Engineer: How does the starting design sit on its target, an SMI1/KNR4 family protein from Teredinibacter turnerae?

The target sequence is: MDSIKINRLIEAIRASDDGDVFDIPNSKSCTLVSDKEIDDVEAKLNFNLCEDYRQFIRTWGQIENINLSIIGMFYSKGVLEEVFYNSTSRYFAKEYFEGIDVRNRTIIGVVPEDEEWFYVLDHTKTIVSPFDPFAKKYVTQQECSLEDFILESLEFG

The 90-residue minibinder starts as: MDKEELVRLLREFLESRGFRVEIEERYGKYGWYYAVHVYDPRGLELTVRVRYYKGKFYLGIQYKDADASKSLGRLVLDAVRRAIAEFERR

Analyst: Its third and fourth strands provide much of the interface. Binder Tyr53 and Tyr58 rest on target Val21 and Ile66, while binder Arg49, Arg51, Lys54 and Lys56 pair with acidic residues. Its second helix reaches target Glu152 and Phe156. All structures and outcomes here come from computation, not experiment. Each step builds on the best design so far, and its mutations stay only if it beats that design.

Engineer: Take Gly28Ala/Arg51Asp. Gly28 grazes target Glu113. Arg51 salt-bridges to it, lies against target Ile66 and hydrogen-bonds to target Asn67.

Analyst: Computed binding goes down, and the model finds no reliable pose. Aspartate probably turns attraction to Glu113 into repulsion, though the alanine may contribute.

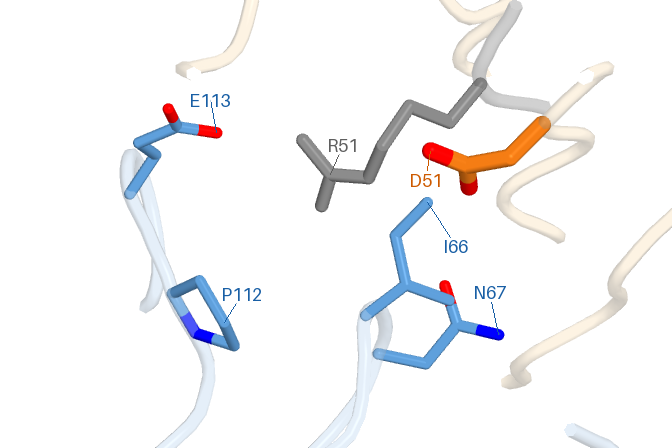
Arg51Asp near target Ile66, Asn67, Pro112 and Glu113, with the old side chain gray, the new one orange and target residues blue. Throughout, dashed lines are the polar contacts of just the one model drawn; the description keeps to bonds found in a majority of the models.

Engineer: What about Lys54Asp/Ile61Ala? Lys54 pairs with target Asp20, and Ile61 brushes target Tyr119.

Analyst: The pair is computed to be unfavorable, again without a dependable pose. Placing an acid beside Asp20 is a plausible cause.

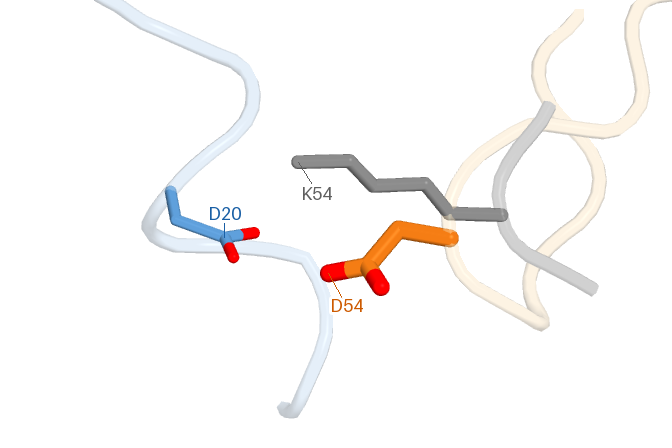
Lys54Asp beside target Asp20.

Engineer: And Ile61Val/Tyr63Arg/Lys64Ile/Gly73Ala? Ile61 skims target Tyr119, Tyr63 and Lys64 lean on target Trp117, and Tyr63 also meets target Gln142. Gly73 has no steady partner.

Analyst: This is far more likely to bind, by the model, and becomes the best design so far. Arg63 salt-bridges to target Glu152, lies along Gln142 and hydrogen-bonds to it through the backbone. Val61 makes a backbone-to-backbone hydrogen bond with target Phe156, against which binder Ala73 and Lys70 now settle. Ile64 makes little contact. Better anchoring around Glu152 and Phe156 probably explains the gain, but no single mutation can claim it.

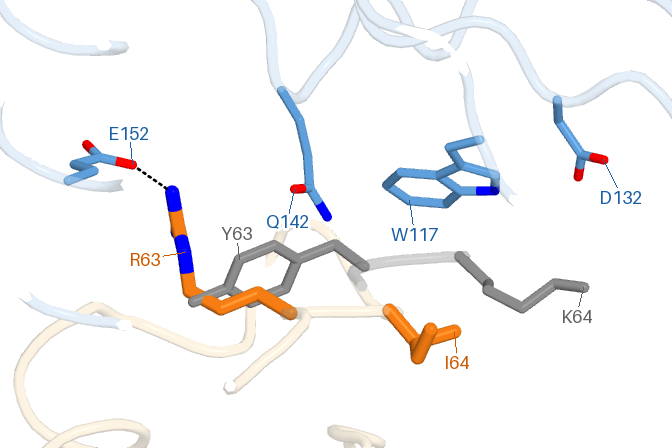
Tyr63Arg/Lys64Ile with target Trp117, Asp132, Gln142 and Glu152.

Engineer: Consider Arg63Tyr/Asp65Glu/Arg74Leu/Leu77Lys. Arg63 and Arg74 pair with target Glu152 and Glu155 respectively, and Asp65 has a backbone hydrogen bond to target Gln142. Arg74 rests on target Phe156, which Leu77 grazes.

Analyst: These are predicted to weaken binding greatly, and no trustworthy pose emerges. Removing both arginines from this acidic stretch may be responsible.

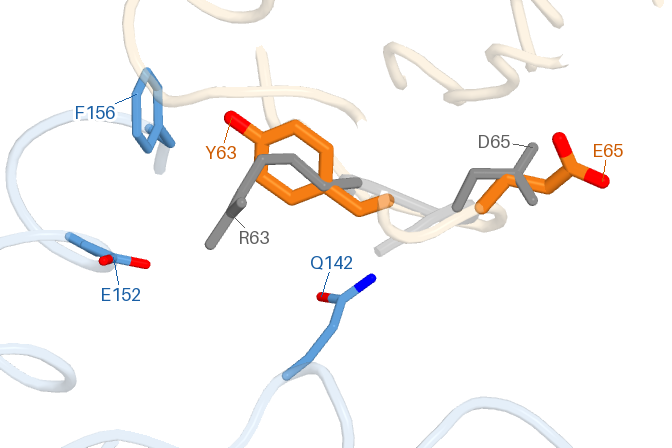
Arg63Tyr/Asp65Glu, laid onto the earlier design's pose, with target Gln142, Glu152 and Phe156.

Engineer: How does Tyr58Lys/Leu59Ala/Ile64Arg/Arg82Glu fare? Tyr58 covers target Val21 and Ile66, and Leu59 has a backbone hydrogen bond to target Asn67. Ile64 brushes target Trp117 and Gln142, while Arg82 has no lasting contact.

Analyst: It is less likely to bind, by the model. Lys58 reaches target Asp18 but leaves Ile66, and Ala59 loses the hydrogen bond. Those losses seem to outweigh Arg64 settling on Trp117.

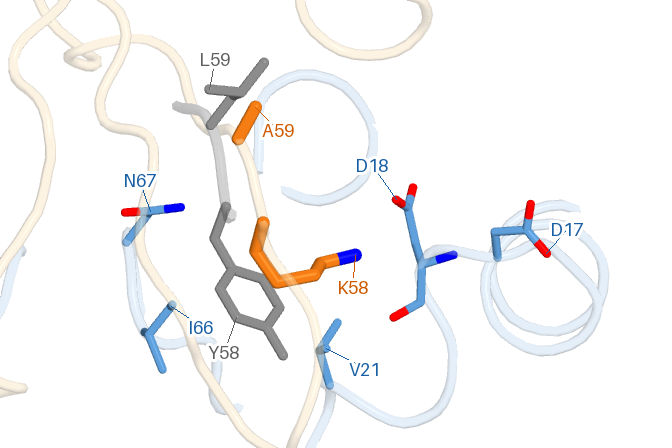
Tyr58Lys/Leu59Ala with target Asp17, Asp18, Val21, Ile66 and Asn67.

Engineer: Suppose those same contacts of Tyr58 and Leu59 are changed by Tyr58Gln/Leu59Ala.

Analyst: Computed binding goes down sharply. Gln58 still meets target Val21 and Ile66, but binder Tyr53 slips off Val21, and Ala59 again lacks the bond to target Asn67. The original side chains may help seat this strand.

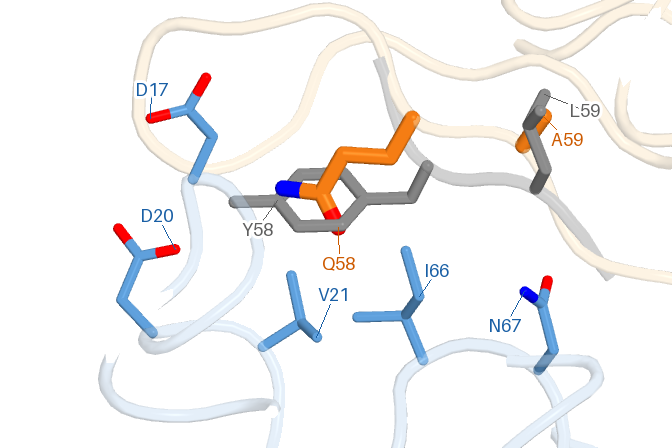
Tyr58Gln/Leu59Ala with target Asp17, Asp20, Val21, Ile66 and Asn67.

Engineer: What of Tyr30Gln/Gln62Arg/Ile64Val/Leu77Ile? Tyr30 lies on target Ile66 and Pro112, and Gln62 on target Trp117. Ile64 and Leu77 make only glancing contacts.

Analyst: The set is computed to be strongly unfavorable. Arg62 gains a salt bridge to target Glu116, but Gln30 leaves Pro112, and binder Val61 and Lys70 lose their hold on target Phe156. The added charge apparently cannot compensate.

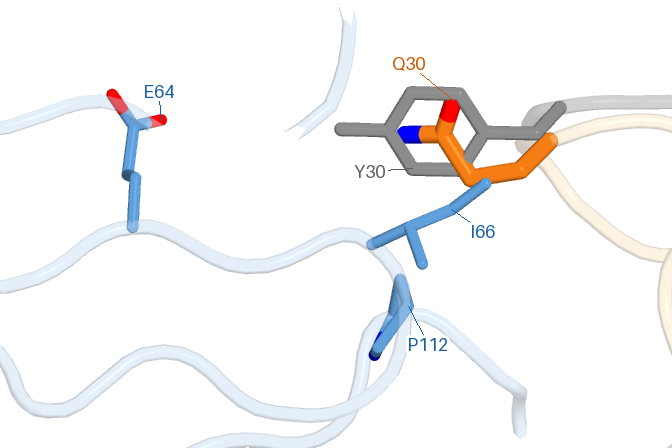
Tyr30Gln with target Glu64, Ile66 and Pro112.

Engineer: Take Thr47Leu/Ile64Lys. Thr47 has no steady partner, and Ile64 skims target Trp117 and Gln142.

Analyst: This is predicted to strengthen binding, so both mutations join the best design so far. The restored Lys64 salt-bridges to target Glu116, and binder Ala66 gains a backbone hydrogen bond to Gln142. Lysine plausibly suits this acidic edge, though Leu47, still away from the target, could act indirectly.

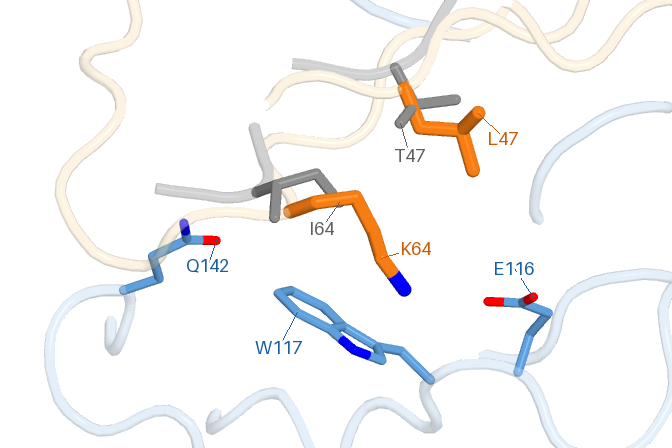
Ile64Lys/Thr47Leu with target Glu116, Trp117 and Gln142.

Engineer: And Tyr58Phe/Leu77Val? Tyr58 rests on target Val21 and Ile66, while Leu77 grazes target Glu155 and Phe156.

Analyst: The variant is much less likely to bind, by the model. Phe58 keeps Ile66 but loses Val21, Val77 only brushes Phe156, and binder Lys70 comes off Phe156. The missing hydroxyl or the shorter helix side chain could be responsible.

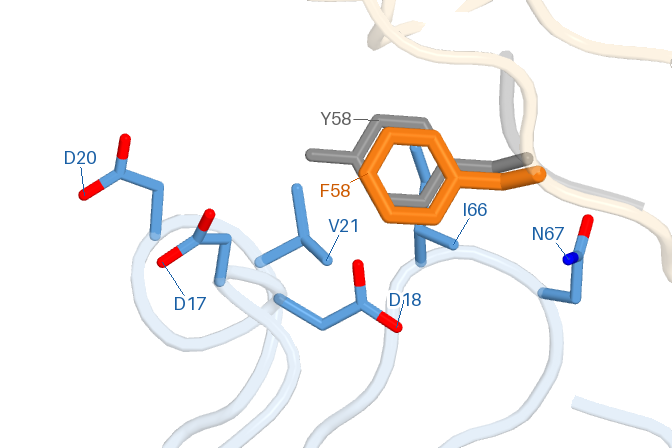
Tyr58Phe with target Asp17, Asp18, Asp20, Val21, Ile66 and Asn67.

Engineer: What happens with Lys29Leu/Leu59Val? Lys29 sits against target Pro112, and Leu59 has its backbone bond to target Asn67.

Analyst: Computed binding goes down. Leu29 stays on Pro112, but Val59 loses the hydrogen bond, as alanine does. Leucine may position the backbone better, since a side chain can influence a bond it does not make itself.

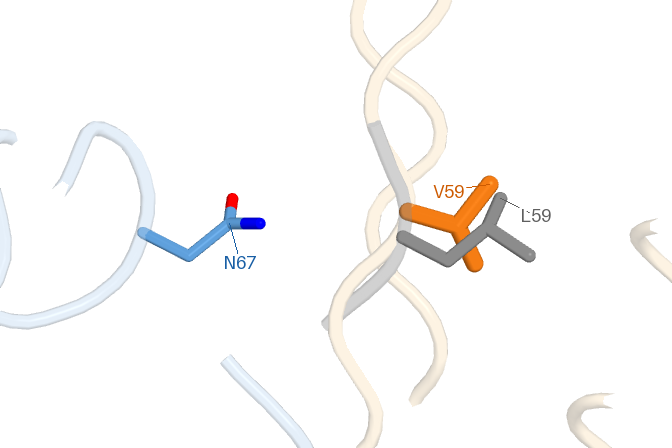
Leu59Val beside target Asn67.

Engineer: Consider Tyr58His/Arg63Gln. Tyr58 covers target Val21 and Ile66, and Arg63 engages target Gln142 and Glu152.

Analyst: Together they are predicted to weaken binding. His58 keeps both hydrophobic contacts and hydrogen-bonds to target Asp18. Gln63 retains the backbone bond to Gln142 but loses the packing there and the Glu152 salt bridge, which looks the likelier cost.

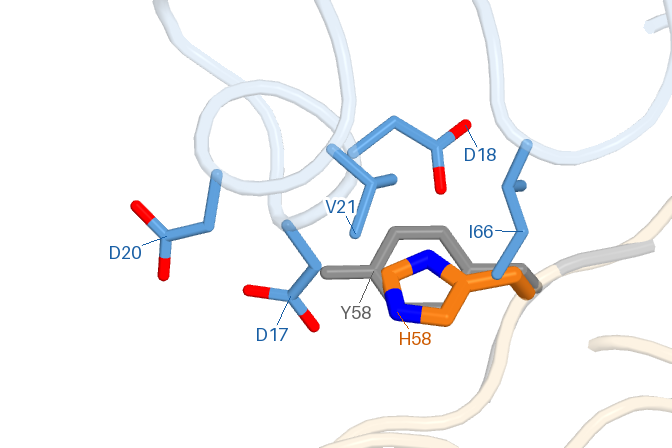
Tyr58His with target Asp17, Asp18, Asp20, Val21 and Ile66.

Engineer: How about Asp2Ser/Gln62Leu/Arg63Phe/Ala66Pro? Asp2 has no steady partner. Gln62 meets target Trp117, Arg63 target Gln142 and Glu152, and Ala66 target Gln141 and Gln142.

Analyst: This is computed to be very unfavorable. Leu62 and Pro66 preserve their contacts, and Phe63 lies against Gln142 and target Phe156. However, the Glu152 salt bridge disappears, as does binder Lys64's bridge to target Glu116. Aromatic packing seems a poor substitute for those charge pairs.

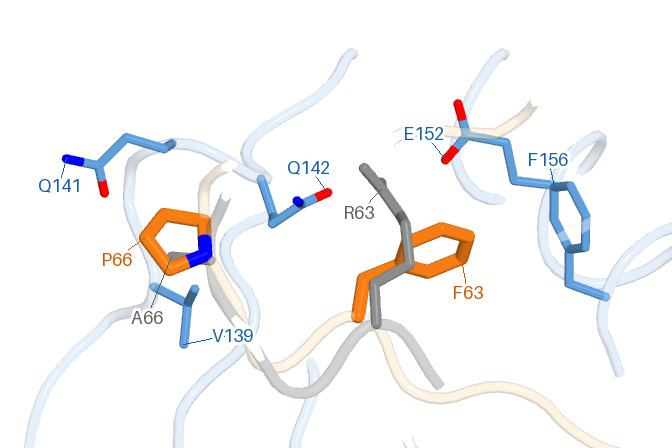
Arg63Phe/Ala66Pro with target Val139, Gln141, Gln142, Glu152 and Phe156.

Engineer: Take Lys54Arg/Arg63Tyr/Leu77Ala/Arg81Tyr. Lys54 lies against target Asp20, Arg63 holds target Gln142 and Glu152, and Leu77 and Arg81 both skim target Glu155.

Analyst: Computed binding goes down steeply, although Arg54 salt-bridges to Asp20. Tyr63 returns to target Trp117 and Gln142, leaving Glu152, and binder Val61 loses its backbone bond to target Phe156. That suggests the region loosens without the arginine, the leucine or both.

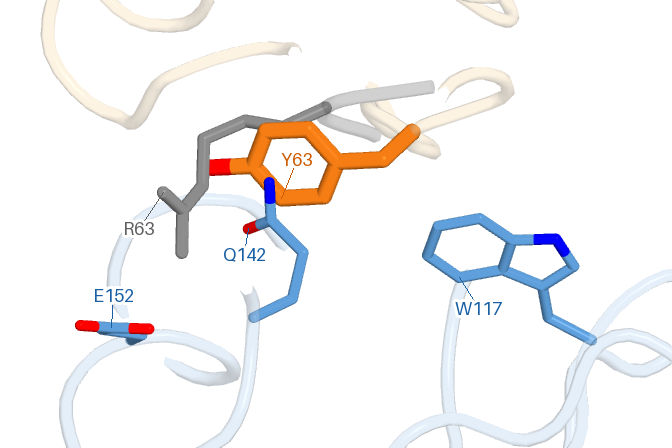
Arg63Tyr with target Trp117, Gln142 and Glu152.

Engineer: And Arg51Ile/Gln62Val? Arg51 engages target Ile66, Asn67 and Glu113, while Gln62 leans on target Trp117.

Analyst: The model makes this far less likely to bind. Ile51 keeps only Ile66, Val62 leaves Trp117, and binder Tyr33 and Arg49 both release Glu113. Arginine probably suits position 51 because its stem can pack while its charged tip makes polar bonds.

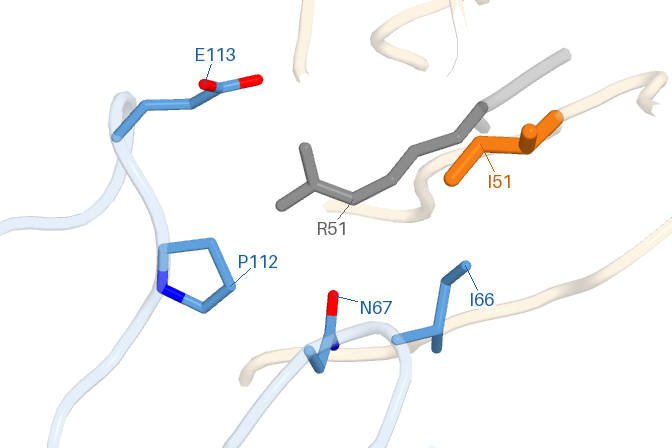
Arg51Ile with target Ile66, Asn67, Pro112 and Glu113.

Engineer: What about Lys56His/Gly60Thr/Arg63Ile/Arg74Lys? Lys56 brushes target Ser16, and Gly60 target Asn67, Phe156 and Gly157. Arg63 pairs with target Glu152, and Arg74 with target Glu155.

Analyst: They are predicted to weaken binding severely, with no convincing pose. Isoleucine cannot supply the charge for Glu152, and threonine might crowd the space at 60, but the cause is unresolved.

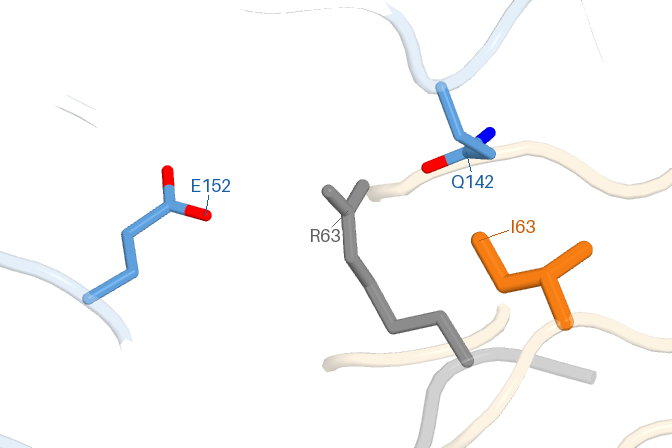
Arg63Ile with target Gln142 and Glu152.

Engineer: Consider Glu45Arg/Arg49Asp/Tyr58Lys/Ser69Thr. Arg49 bridges to target Glu113 and Glu116, and Tyr58 covers target Val21 and Ile66. The other two have no lasting contact.

Analyst: The combination is computed to be unfavorable. Lys58 keeps its packing and pairs with target Asp18, but Asp49 loses both salt bridges and binder Tyr33 leaves Glu113. Reversing the charge beside those glutamates is the likely problem.

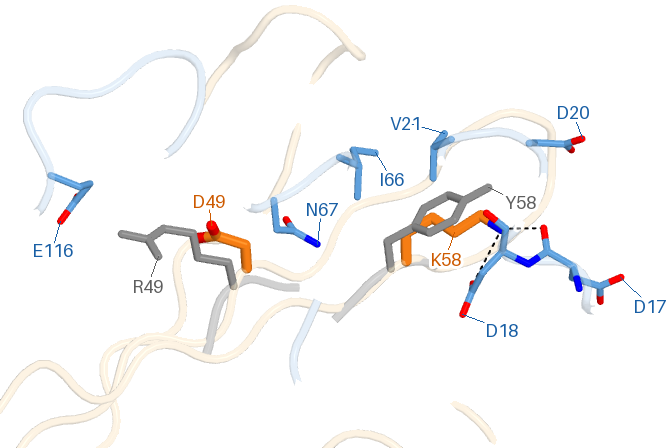
Tyr58Lys/Arg49Asp with target Asp17, Asp18, Asp20, Val21, Ile66, Asn67 and Glu116.

Engineer: And Arg63Val/Leu77Lys? Arg63 holds target Gln142 and Glu152, while Leu77 grazes target Glu155 and Phe156.

Analyst: Computed binding goes down a long way. Val63 merely rests on Gln142, Lys77 finds no steady partner, and binder Lys64 loses its bridge to target Glu116. A short, neutral side chain at 63 again seems inadequate, though Lys77 may share the blame.

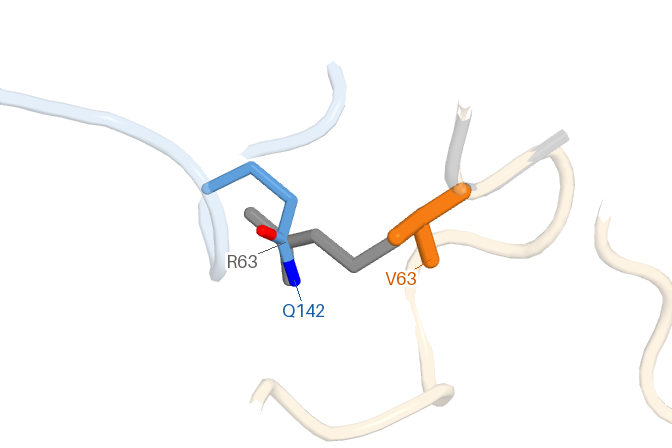
Arg63Val beside target Gln142, with the old binder laid onto the new pose.

Engineer: Which design comes out best overall?

Analyst: The one carrying Thr47Leu/Ile61Val/Tyr63Arg/Gly73Ala, with Lys64 back as it began. It has a confidently modelled interface and is predicted to be far more likely to bind than the start.

Its sequence is: MDKEELVRLLREFLESRGFRVEIEERYGKYGWYYAVHVYDPRGLELLVRVRYYKGKFYLGVQRKDADASKSLARLVLDAVRRAIAEFERR

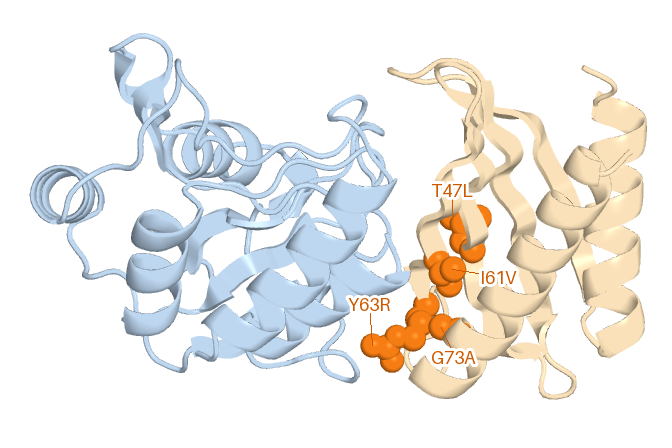
The final complex, with the target pale blue, the binder pale orange and side chains that differ from the start as orange spheres.

Engineer: So what does this target want from a binder?

Analyst: The predictions favor long, positively charged side chains facing its acids. That means binder Arg49 and Arg51 at target Glu113, binder Arg49 and Lys64 at target Glu116, binder Arg63 and Lys70 at target Glu152, and binder Arg74 at target Glu155.

They also favor tyrosines at binder positions 53 and 58 over target Val21 and Ile66, and small Ala73 against target Phe156. Backbone hydrogen bonds from binder Leu59 to target Asn67, and from binder Val61 to target Phe156, help seat the fourth strand.

They argue against acids at binder positions 49, 51 and 54, neutral residues at 63, and replacing Tyr58, Leu59 or even the lightly touching Leu77. Because every step combines mutations, these preferences remain inferences, best supported where the same pattern recurs.